# Fitting a minibinder to a Devosia sulfotransferase domain

How can a small protein cover a surface where greasy side chains lie among charged groups and exposed backbone? Burying the nonpolar parts is favorable, but polar groups that lose their water need new partners. This site on a sulfotransferase domain-containing protein from Devosia sp. poses that problem to a 90-residue minibinder. All structures and binding outcomes here are computed, not measured.

Target sequence: MTTAPVVWLASYPRSGNTFLRTIIYHCFGVRSASVYRQDLGELGVGDLVGHIEHGPDGSIDFGDAPVRLIKTHAPPQDDRPAIYIIRDGRAATTSLYEFYKRRVPLHDIIEGWRFGTWRDHLRRWKPLERPSTLFLRYEDIVADTAGTVDAVAKYLNLTPRSYSVPSREQLARADGQWIRSETTRRTELEGADLQRFWEINGKAMESYGYARLAGPSEPARLT

Starting binder: DDEEEFEEILKEVKELMQKIKKFFKENGDKLKSSSGSNYVKTFKFLLKQFEYFLKNKNGDYEDDIIILKFILDDLEALLFFLEYFNYDID

Co-folded model of the target and the binder:
């Protein structure tokens, strides 16, 4: 009757949290929940992700799961183990603007209106220093999904049952709200917004290995 | 109708804020002995976000509904932490 440990799946918004949840479900058979009751509310997407819905009383039934995985974008609430996902702050910021259907001004997102700034999220989590914390990069998850599966397997002490995951295109077709990041028009940080982004986040961006340059597709020019 | 949806969500936000304030009043001793300061800091941040929303809402219900729904989500997440995990530890 041992209660399985909680492990947070933590990230700034739009940093690949749902994709990681999908990988974990398909590769390990482990479902996950979210602190947000409305997360993945559409039928079909939740099944692909392995999402566990809140019960009527707000509780979450993890059944006999070996670990209780819970997505959050909040600051750390306790010292429990976590998997932290980072993404290039420029990409996460513009993705969040598009996720809000451009209804929240880009300036307000940059200033940290809802979740704090990208920098503040990292300052609060300190994912490279925090005990019992697995640090992942969105860019690595996409480029080397098998390597990500191995890192998660070691961290959770689980054996993968598969290395096959639905493609990001398959996930995007199933859910246009939470996974679709491919719009007909791509938002880029420019001008005063880009300058302000770097004023706030620049030291953190560089310390985590994200090069300073204009253009959303240009980080490789700086490596 | 967007005006009706806005008023419903606004009412729900205010009710959740009062529920969380009541929770802190009734359970303050338990929260002092744990990571409870993080919950209090989170609530203060959400109150500031709500105050900012009230000051800066533009009267376009569609835009205001979007912002208000996010405040509601964050209040529900805080209540989840307070009810599900904090009391499970005691």
């Amino acid at each position: 009757m041992t209660t399985a440990p909680v492990v947070w799946l933590a990230s700034y918004p739009r940093s690949g949290n749902t994709f990681l949840r999908t990988i974990i479900y398909h590769c390990f058979g482990v479902r996950s929940a979210s602190v947000y009751r409305q997360d993945l509310g559409e039928l079909g997407v939740g099944d692909l992700v392995g999402h566990i819905e809140h019960g009527p009383d707000g509780s979450i039934d993890f059944g006999d799961a070996p670990v209780r995985l819970i997505k959050t974008h909040a600051p750390p609430q306790d010292d429990r183990p976590a998997i932290y996902i980072i993404r290039d702050g420029r990409a996460a910021t513009t993705s969040l603007y598009e996720f809000y259907k451009r209804r929240v001004p880009l300036h307000d997102i940059i200033e940290g209106w809802r979740f704090g700034t990208w920098r503040d999220h990292l300052r609060r989590w300190k994912p490279l220093e925090r005990p019992s914390t697995l640090f992942l990069r969105y860019e690595d998850i996409v480029a080397d999904t098998a390597g990500t599966v191995d890192a998660v397997a070691k961290y959770l002490n689980l054996t993968p049952r598969s290395y096959s995951v639905p493609s990001r295109e398959q996930l995007a077709r199933a859910d246009g709200q939470w996974i679709r990041s491919e719009t007909t028009r791509r938002t880029e940080l420019e001008g005063a917004d880009l300058q302000r982004f770097w004023e706030i986040n620049g030291k953190a961006m560089e310390s985590y290995g994200y090069a300073r340059l204009a253009g959303p597709s240009e980080p490789a020019r700086l490596t | 109708d967007d005006e009706e949806e806005f008023e419903e969500i606004l009412k729900e936000v205010k009710e959740l804020m009062q529920k969380i304030k009541k929770f802190f009043k009734e359970n303050g001793d338990k929260l002092k002995s744990s990571s409870g300061s993080n919950y209090v800091k989170t609530f203060k941040f959400l109150l500031k976000q709500f105050e900012y929303f009230l000051k800066n809402k533009n009267g376009d219900y569609e835009d205001d509904i979007i912002i208000l729904k996010f405040i509601l989500d964050d209040l529900e997440a805080l209540l989840f932490f307070l009810e599900y995990f904090n009391y499970d530890i005691d």

The binder meets the target with helices 2 and 3. Each variant is made from the parent, the best design so far, and its mutations are kept only if it outperforms that parent.

## Y39K

Does Y39K weaken or strengthen the binder's predicted association with the target? It strengthens it. On binder helix 2, Tyr39 rests against target Gln77, whereas Lys39 hydrogen-bonds to that residue's backbone. A flexible chain tipped with a donor may suit this polar spot better than a ring. Binder Phe80 also gains contact with target Ile70, and Y39K is carried forward.

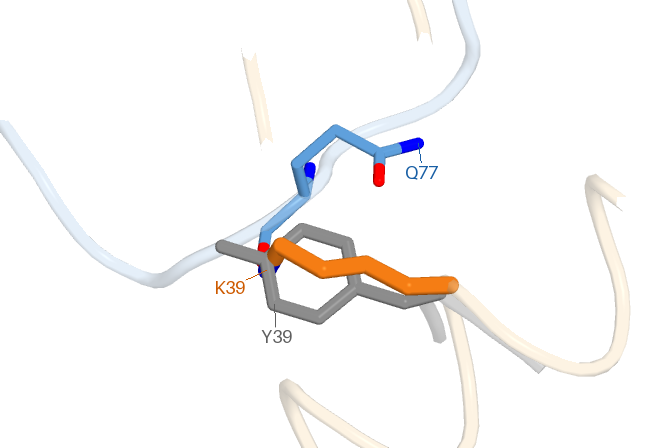
Y39K beside target Gln77, with the old side chain gray, the new one orange and target residues blue. Dashes in these pictures mark polar contacts in a single prediction; the description keeps to bonds found in a majority of the models.

## E76A+F81Y

Tighter or looser binding after E76A+F81Y? Looser, by prediction. On helix 3, Ala76 gives up the glutamate's marginal contact with target Val35, Arg37 and Gln38. Binder Tyr81 keeps the phenylalanine's packing against target Trp8, Val35, Ala74 and Gln77, and adds a hydrogen bond to Thr72. Burying a hydroxyl may cost more than that bond repays, though either mutation could be responsible.

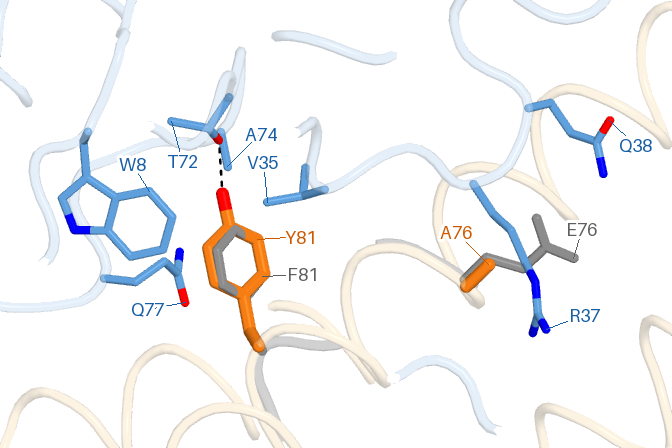
E76A+F81Y with target Trp8, Val35, Arg37, Thr72 and Gln77.

## D74Y+Y84Q

What happens to binding in the D74Y+Y84Q variant? It is predicted to fall sharply. In the parent's helix 3, Asp74 forms a salt bridge with target Arg114, while Tyr84 grazes target Phe62, Arg68 and Ile70. The variant cannot be placed reliably, so its contacts are unknown. A bulky ring at binder position 74 may fit poorly, but the two mutations are not tested separately.

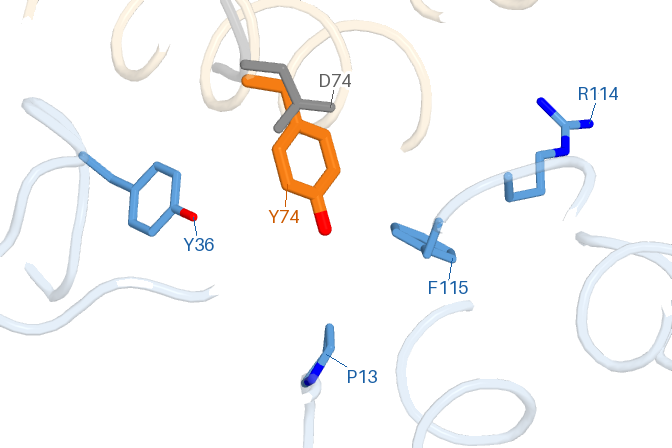
D74Y with target Pro13, Tyr36, Arg114 and Phe115.

## S35L

What is the predicted binding consequence of S35L? None. Ser35 on helix 2 hydrogen-bonds to the backbone of target Gln77, and leucine instead lies against target Gln77 and Asp78. Binder Asp73 also gains a salt bridge to target Arg114. Gains and losses seem to cancel, and serine stays.

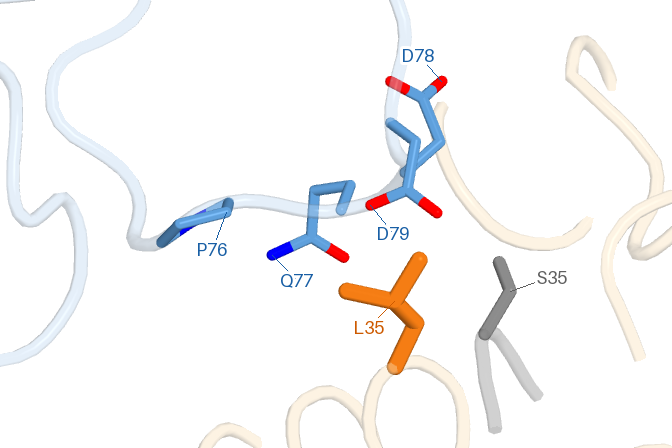
S35L alongside target Pro76, Gln77, Asp78 and Asp79.

## Y84H

Does Y84H weaken or strengthen binding? Neither; predicted binding is steady. Binder Tyr84 only skims target Phe62, Arg68 and Ile70, and histidine settles against target Ser59, while binder Phe85 picks up target Ile70. The tyrosine apparently contributes little here that a smaller ring cannot replace.

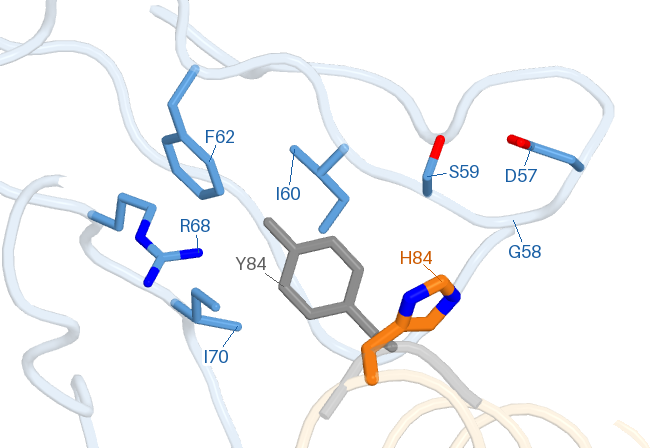
Y84H among target Ser59, Phe62, Arg68 and Ile70.

## F81K+F85A

Does F81K+F85A leave binding unchanged? No, computed binding drops steeply. In the parent, Phe81 sits against target Trp8, Val35, Ala74 and Gln77, and Phe85, a helical turn away, covers target Val6, Trp8 and Arg80. No trustworthy arrangement emerges for the variant. Adding a charge while removing both rings probably leaves this largely nonpolar patch without a suitable partner.

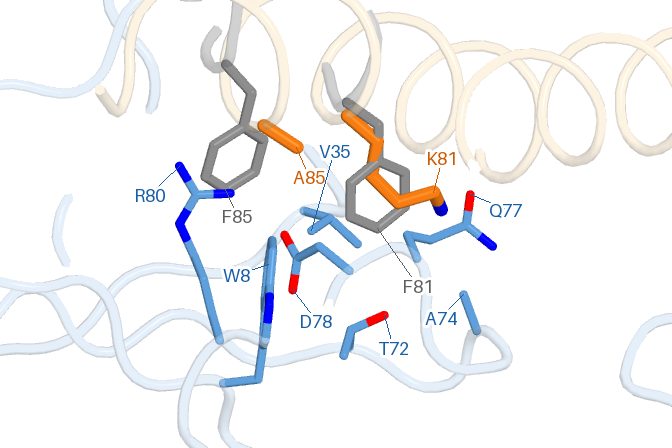
F81K+F85A with target Trp8, Val35, Ala74, Gln77 and Arg80.

## N38Q+F45Y

Is the association weaker or stronger with N38Q+F45Y? Neither, as modelled. On helix 2, Asn38 brushes target Pro76, and glutamine extends that faint contact to Pro75 and Gln77. Binder Tyr45 leans on target Arg114 as phenylalanine does, adding a hydrogen bond to its backbone. Such a bond may merely replace one to water.

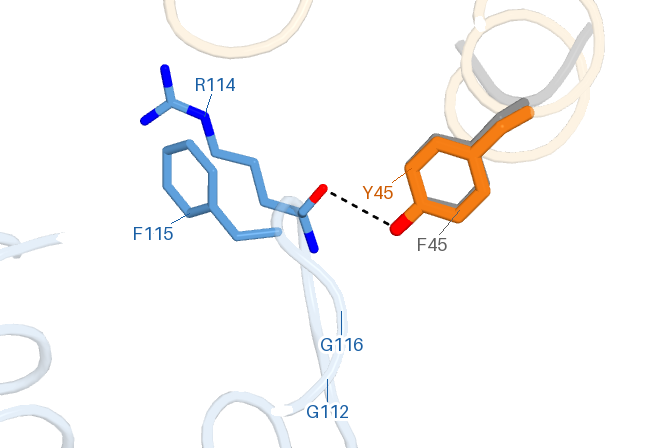
F45Y near target Gly112, Arg114, Phe115 and Gly116.

## K39N+F70E

Is binding tighter or looser after K39N+F70E? It is expected to be looser. Binder Asn39 loses the lysine's hydrogen bond to the backbone of target Gln77. On helix 3, Phe70 contacts target Tyr100, Trp113 and Arg114; glutamate loses Trp113 but forms a salt bridge with Arg114. The charge pair apparently cannot make up for the losses, whose separate costs are unknown.

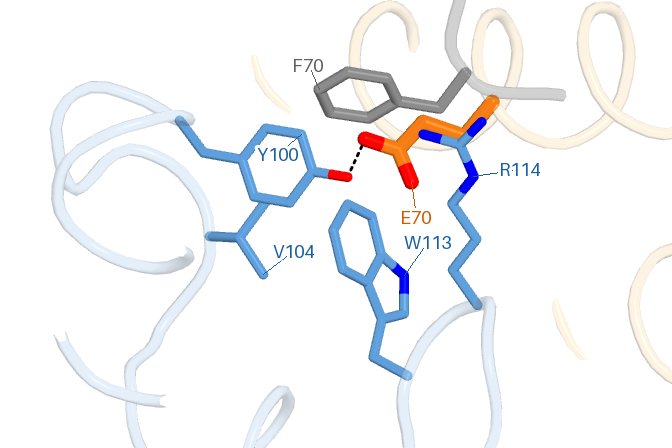
F70E with target Tyr100, Val104, Trp113 and Arg114.

## D88E

What becomes of binding with D88E? It is predicted to stay put. Asp88, in the binder's tail after helix 3, makes only glancing contact with target Arg68, and so does glutamate. The charge is the same, and the extra reach seems to add nothing.

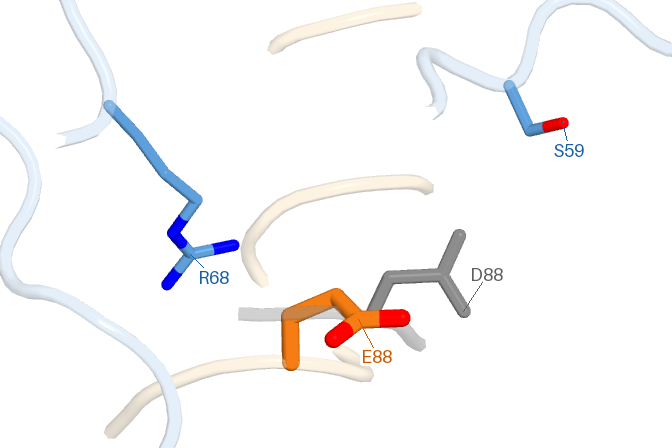
D88E near target Ser59 and Arg68.

## D90Y

What verdict describes the modelled effect of D90Y on binding? None. The binder's last residue, Asp90, scarcely reaches target Arg80, and tyrosine finds no lasting partner. A large side chain presumably offers little without a surface to rest on.

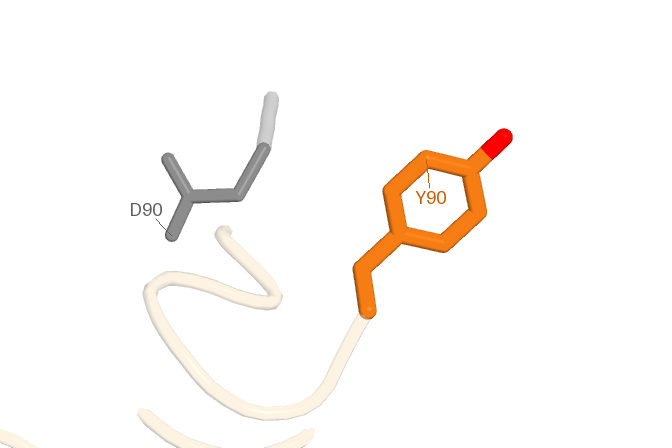
D90Y, with the old binder laid onto the new pose and no target residue close enough to draw.

## E76D+I89V

Does E76D+I89V weaken or strengthen binding to the target? Neither; computed binding holds level. Shortening binder Glu76 reduces its light contacts with target Val35, Arg37 and Gln38 to Arg37 alone. Neither side chain at binder loop position 89 engages the target steadily. Although binder Phe85 gains target Ile70, these conservative mutations seem too peripheral to matter.

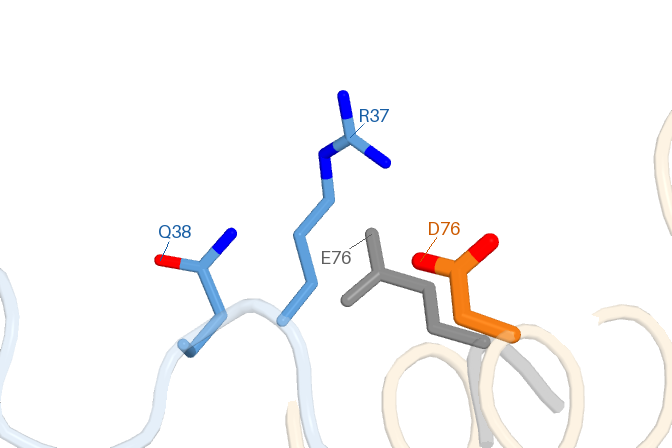
E76D beside target Arg37 and Gln38.

## Q49N+D73Q

Is binding unchanged by Q49N+D73Q? No, predicted binding goes up. On helix 2, Gln49 hardly meets target Trp113 and Arg114, but the shorter asparagine nestles against both and hydrogen-bonds to the Arg114 backbone. On helix 3, Gln73 replaces the aspartate's weak contacts with a hydrogen bond to target Arg114.

Binder Phe45 and Ile71 also gain packing with target Phe115 and Trp113, respectively, and binder Tyr52 hydrogen-bonds to target Asp108, though binder Phe80 loses target Ile70. This suggests a closer fit around the target's loop. Neither mutation can be credited alone, and both enter the parent.

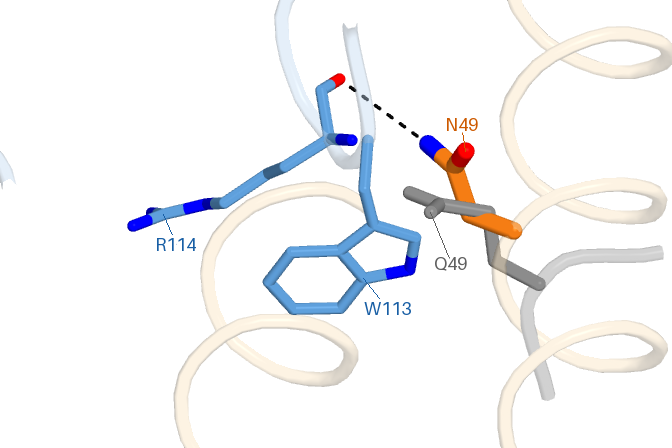
Q49N beside target Trp113 and Arg114.

## F81M

Does the F81M variant weaken or strengthen the modelled association? It strengthens it. Binder Met81 retains the ring's contacts with target Trp8, Val35 and Gln77, but not Ala74. Binder Tyr84 leaves target Asp57 and Gly58 to hydrogen-bond with Arg68, and binder Glu62 loses packing against target Arg103. The contacts do not clearly explain the gain, though a flexible nonpolar chain may fit more comfortably than a rigid ring. Met81 is kept.

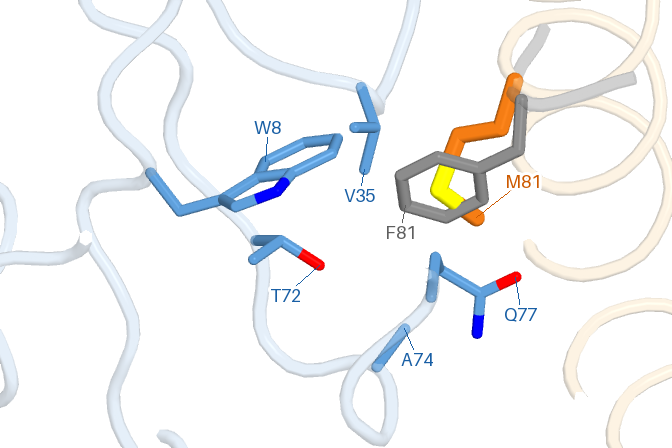
F81M among target Trp8, Val35, Thr72, Ala74 and Gln77.

## F80W

Tighter or looser after F80W? Tighter, the prediction says. Phe80 on helix 3 lies against target Val35, His54 and Ile60. Tryptophan keeps these, extends to target Gly58 and Ile70, and hydrogen-bonds to His54 and the Gly58 backbone. Its broader ring and NH group appear well matched to a greasy patch with a polar rim. Trp80 joins the parent.

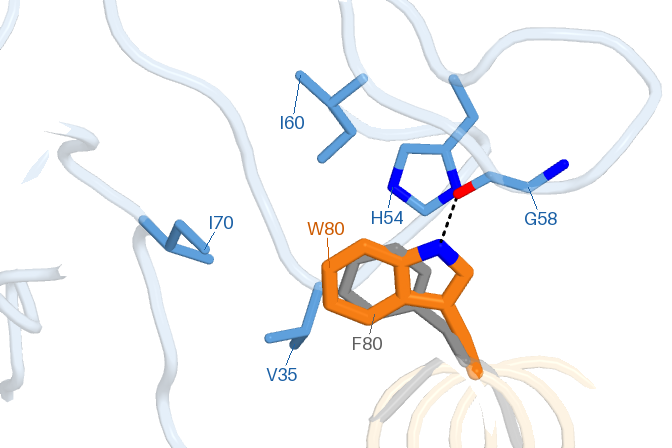
F80W with target Val35, His54, Gly58, Ile60 and Ile70.

## D74E

What happens to binding with D74E? It is expected to stay about the same. Binder Asp74 pairs with target Arg114, whereas the longer glutamate packs against and hydrogen-bonds to target Tyr36. Binder Asn49 rearranges its hydrogen bonds, and both it and binder Ile67 lose packing against target Trp113, while binder Asn38 bonds to the backbone of target Pro76. The salt bridge thus seems replaceable, but aspartate stays.

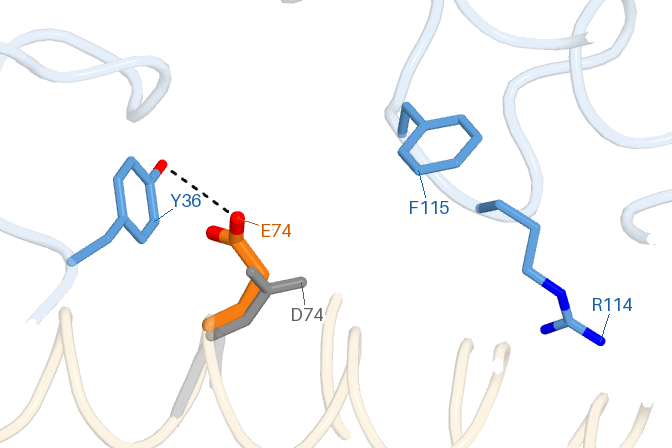
D74E near target Tyr36, Arg114 and Phe115.

## W80N

What does W80N bring for predicted binding? Decline, and a large one. Binder Asn80 still hydrogen-bonds to target His54 but loses the Gly58 backbone bond and all the tryptophan's packing. Binder Phe85 shifts from target Val6 and Trp8 to Ile60, and binder Tyr84 from target Arg68 to Gly58. The large ring probably both covers nonpolar surface and holds this end of helix 3 in place.

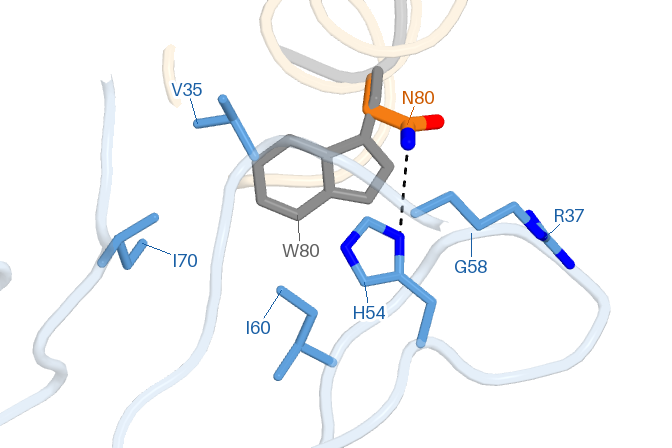
W80N with target Val35, His54, Gly58, Ile60 and Ile70.

## Y39K+Q49N+D73Q+F80W+F81M

Which design comes out best? The one carrying these five mutations, which is predicted to bind far better than the start and has a confidently modelled interface.

Final binder: DDEEEFEEILKEVKELMQKIKKFFKENGDKLKSSSGSNKVKTFKFLLKNFEYFLKNKNGDYEDDIIILKFILQDLEALLWMLEYFNYDID

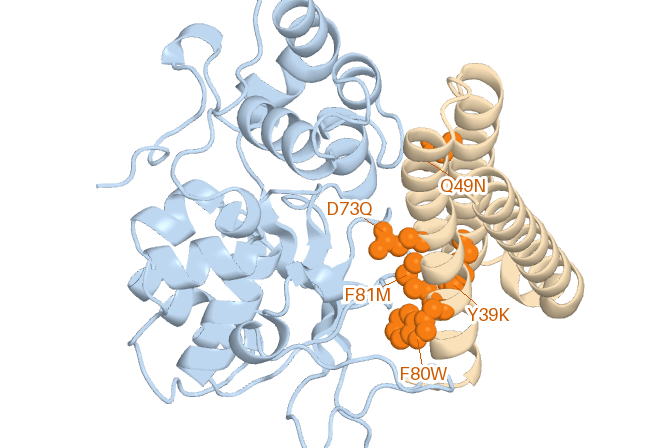
The final complex, with the target pale blue, the binder pale orange and side chains that differ from the start as orange spheres.

What does this target want from a binder? The predictions favor substantial nonpolar side chains on helix 3: Trp80 over target Val35, Ile60 and Ile70, with binder Met81 and Phe85 around target Trp8. At target Trp113 and Arg114, they favor packing from binder Phe45 and Phe70 beside an acidic residue at position 74. Neutral amides at binder positions 49 and 73 help as a pair, although Gln73 has no steady contact in the final model. Binder Lys39 supplies a donor to the backbone of target Gln77.

Mutations in the binder's tail make little predicted difference, and an added hydrogen bond or salt bridge is no guarantee of a gain. The clearest thing to avoid is a small polar residue at binder position 80. On the less certain evidence of paired mutations, the predictions also disfavor glutamate at 70, a bulky ring at 74, a hydroxyl or charge at 81, and loss of the ring at 85.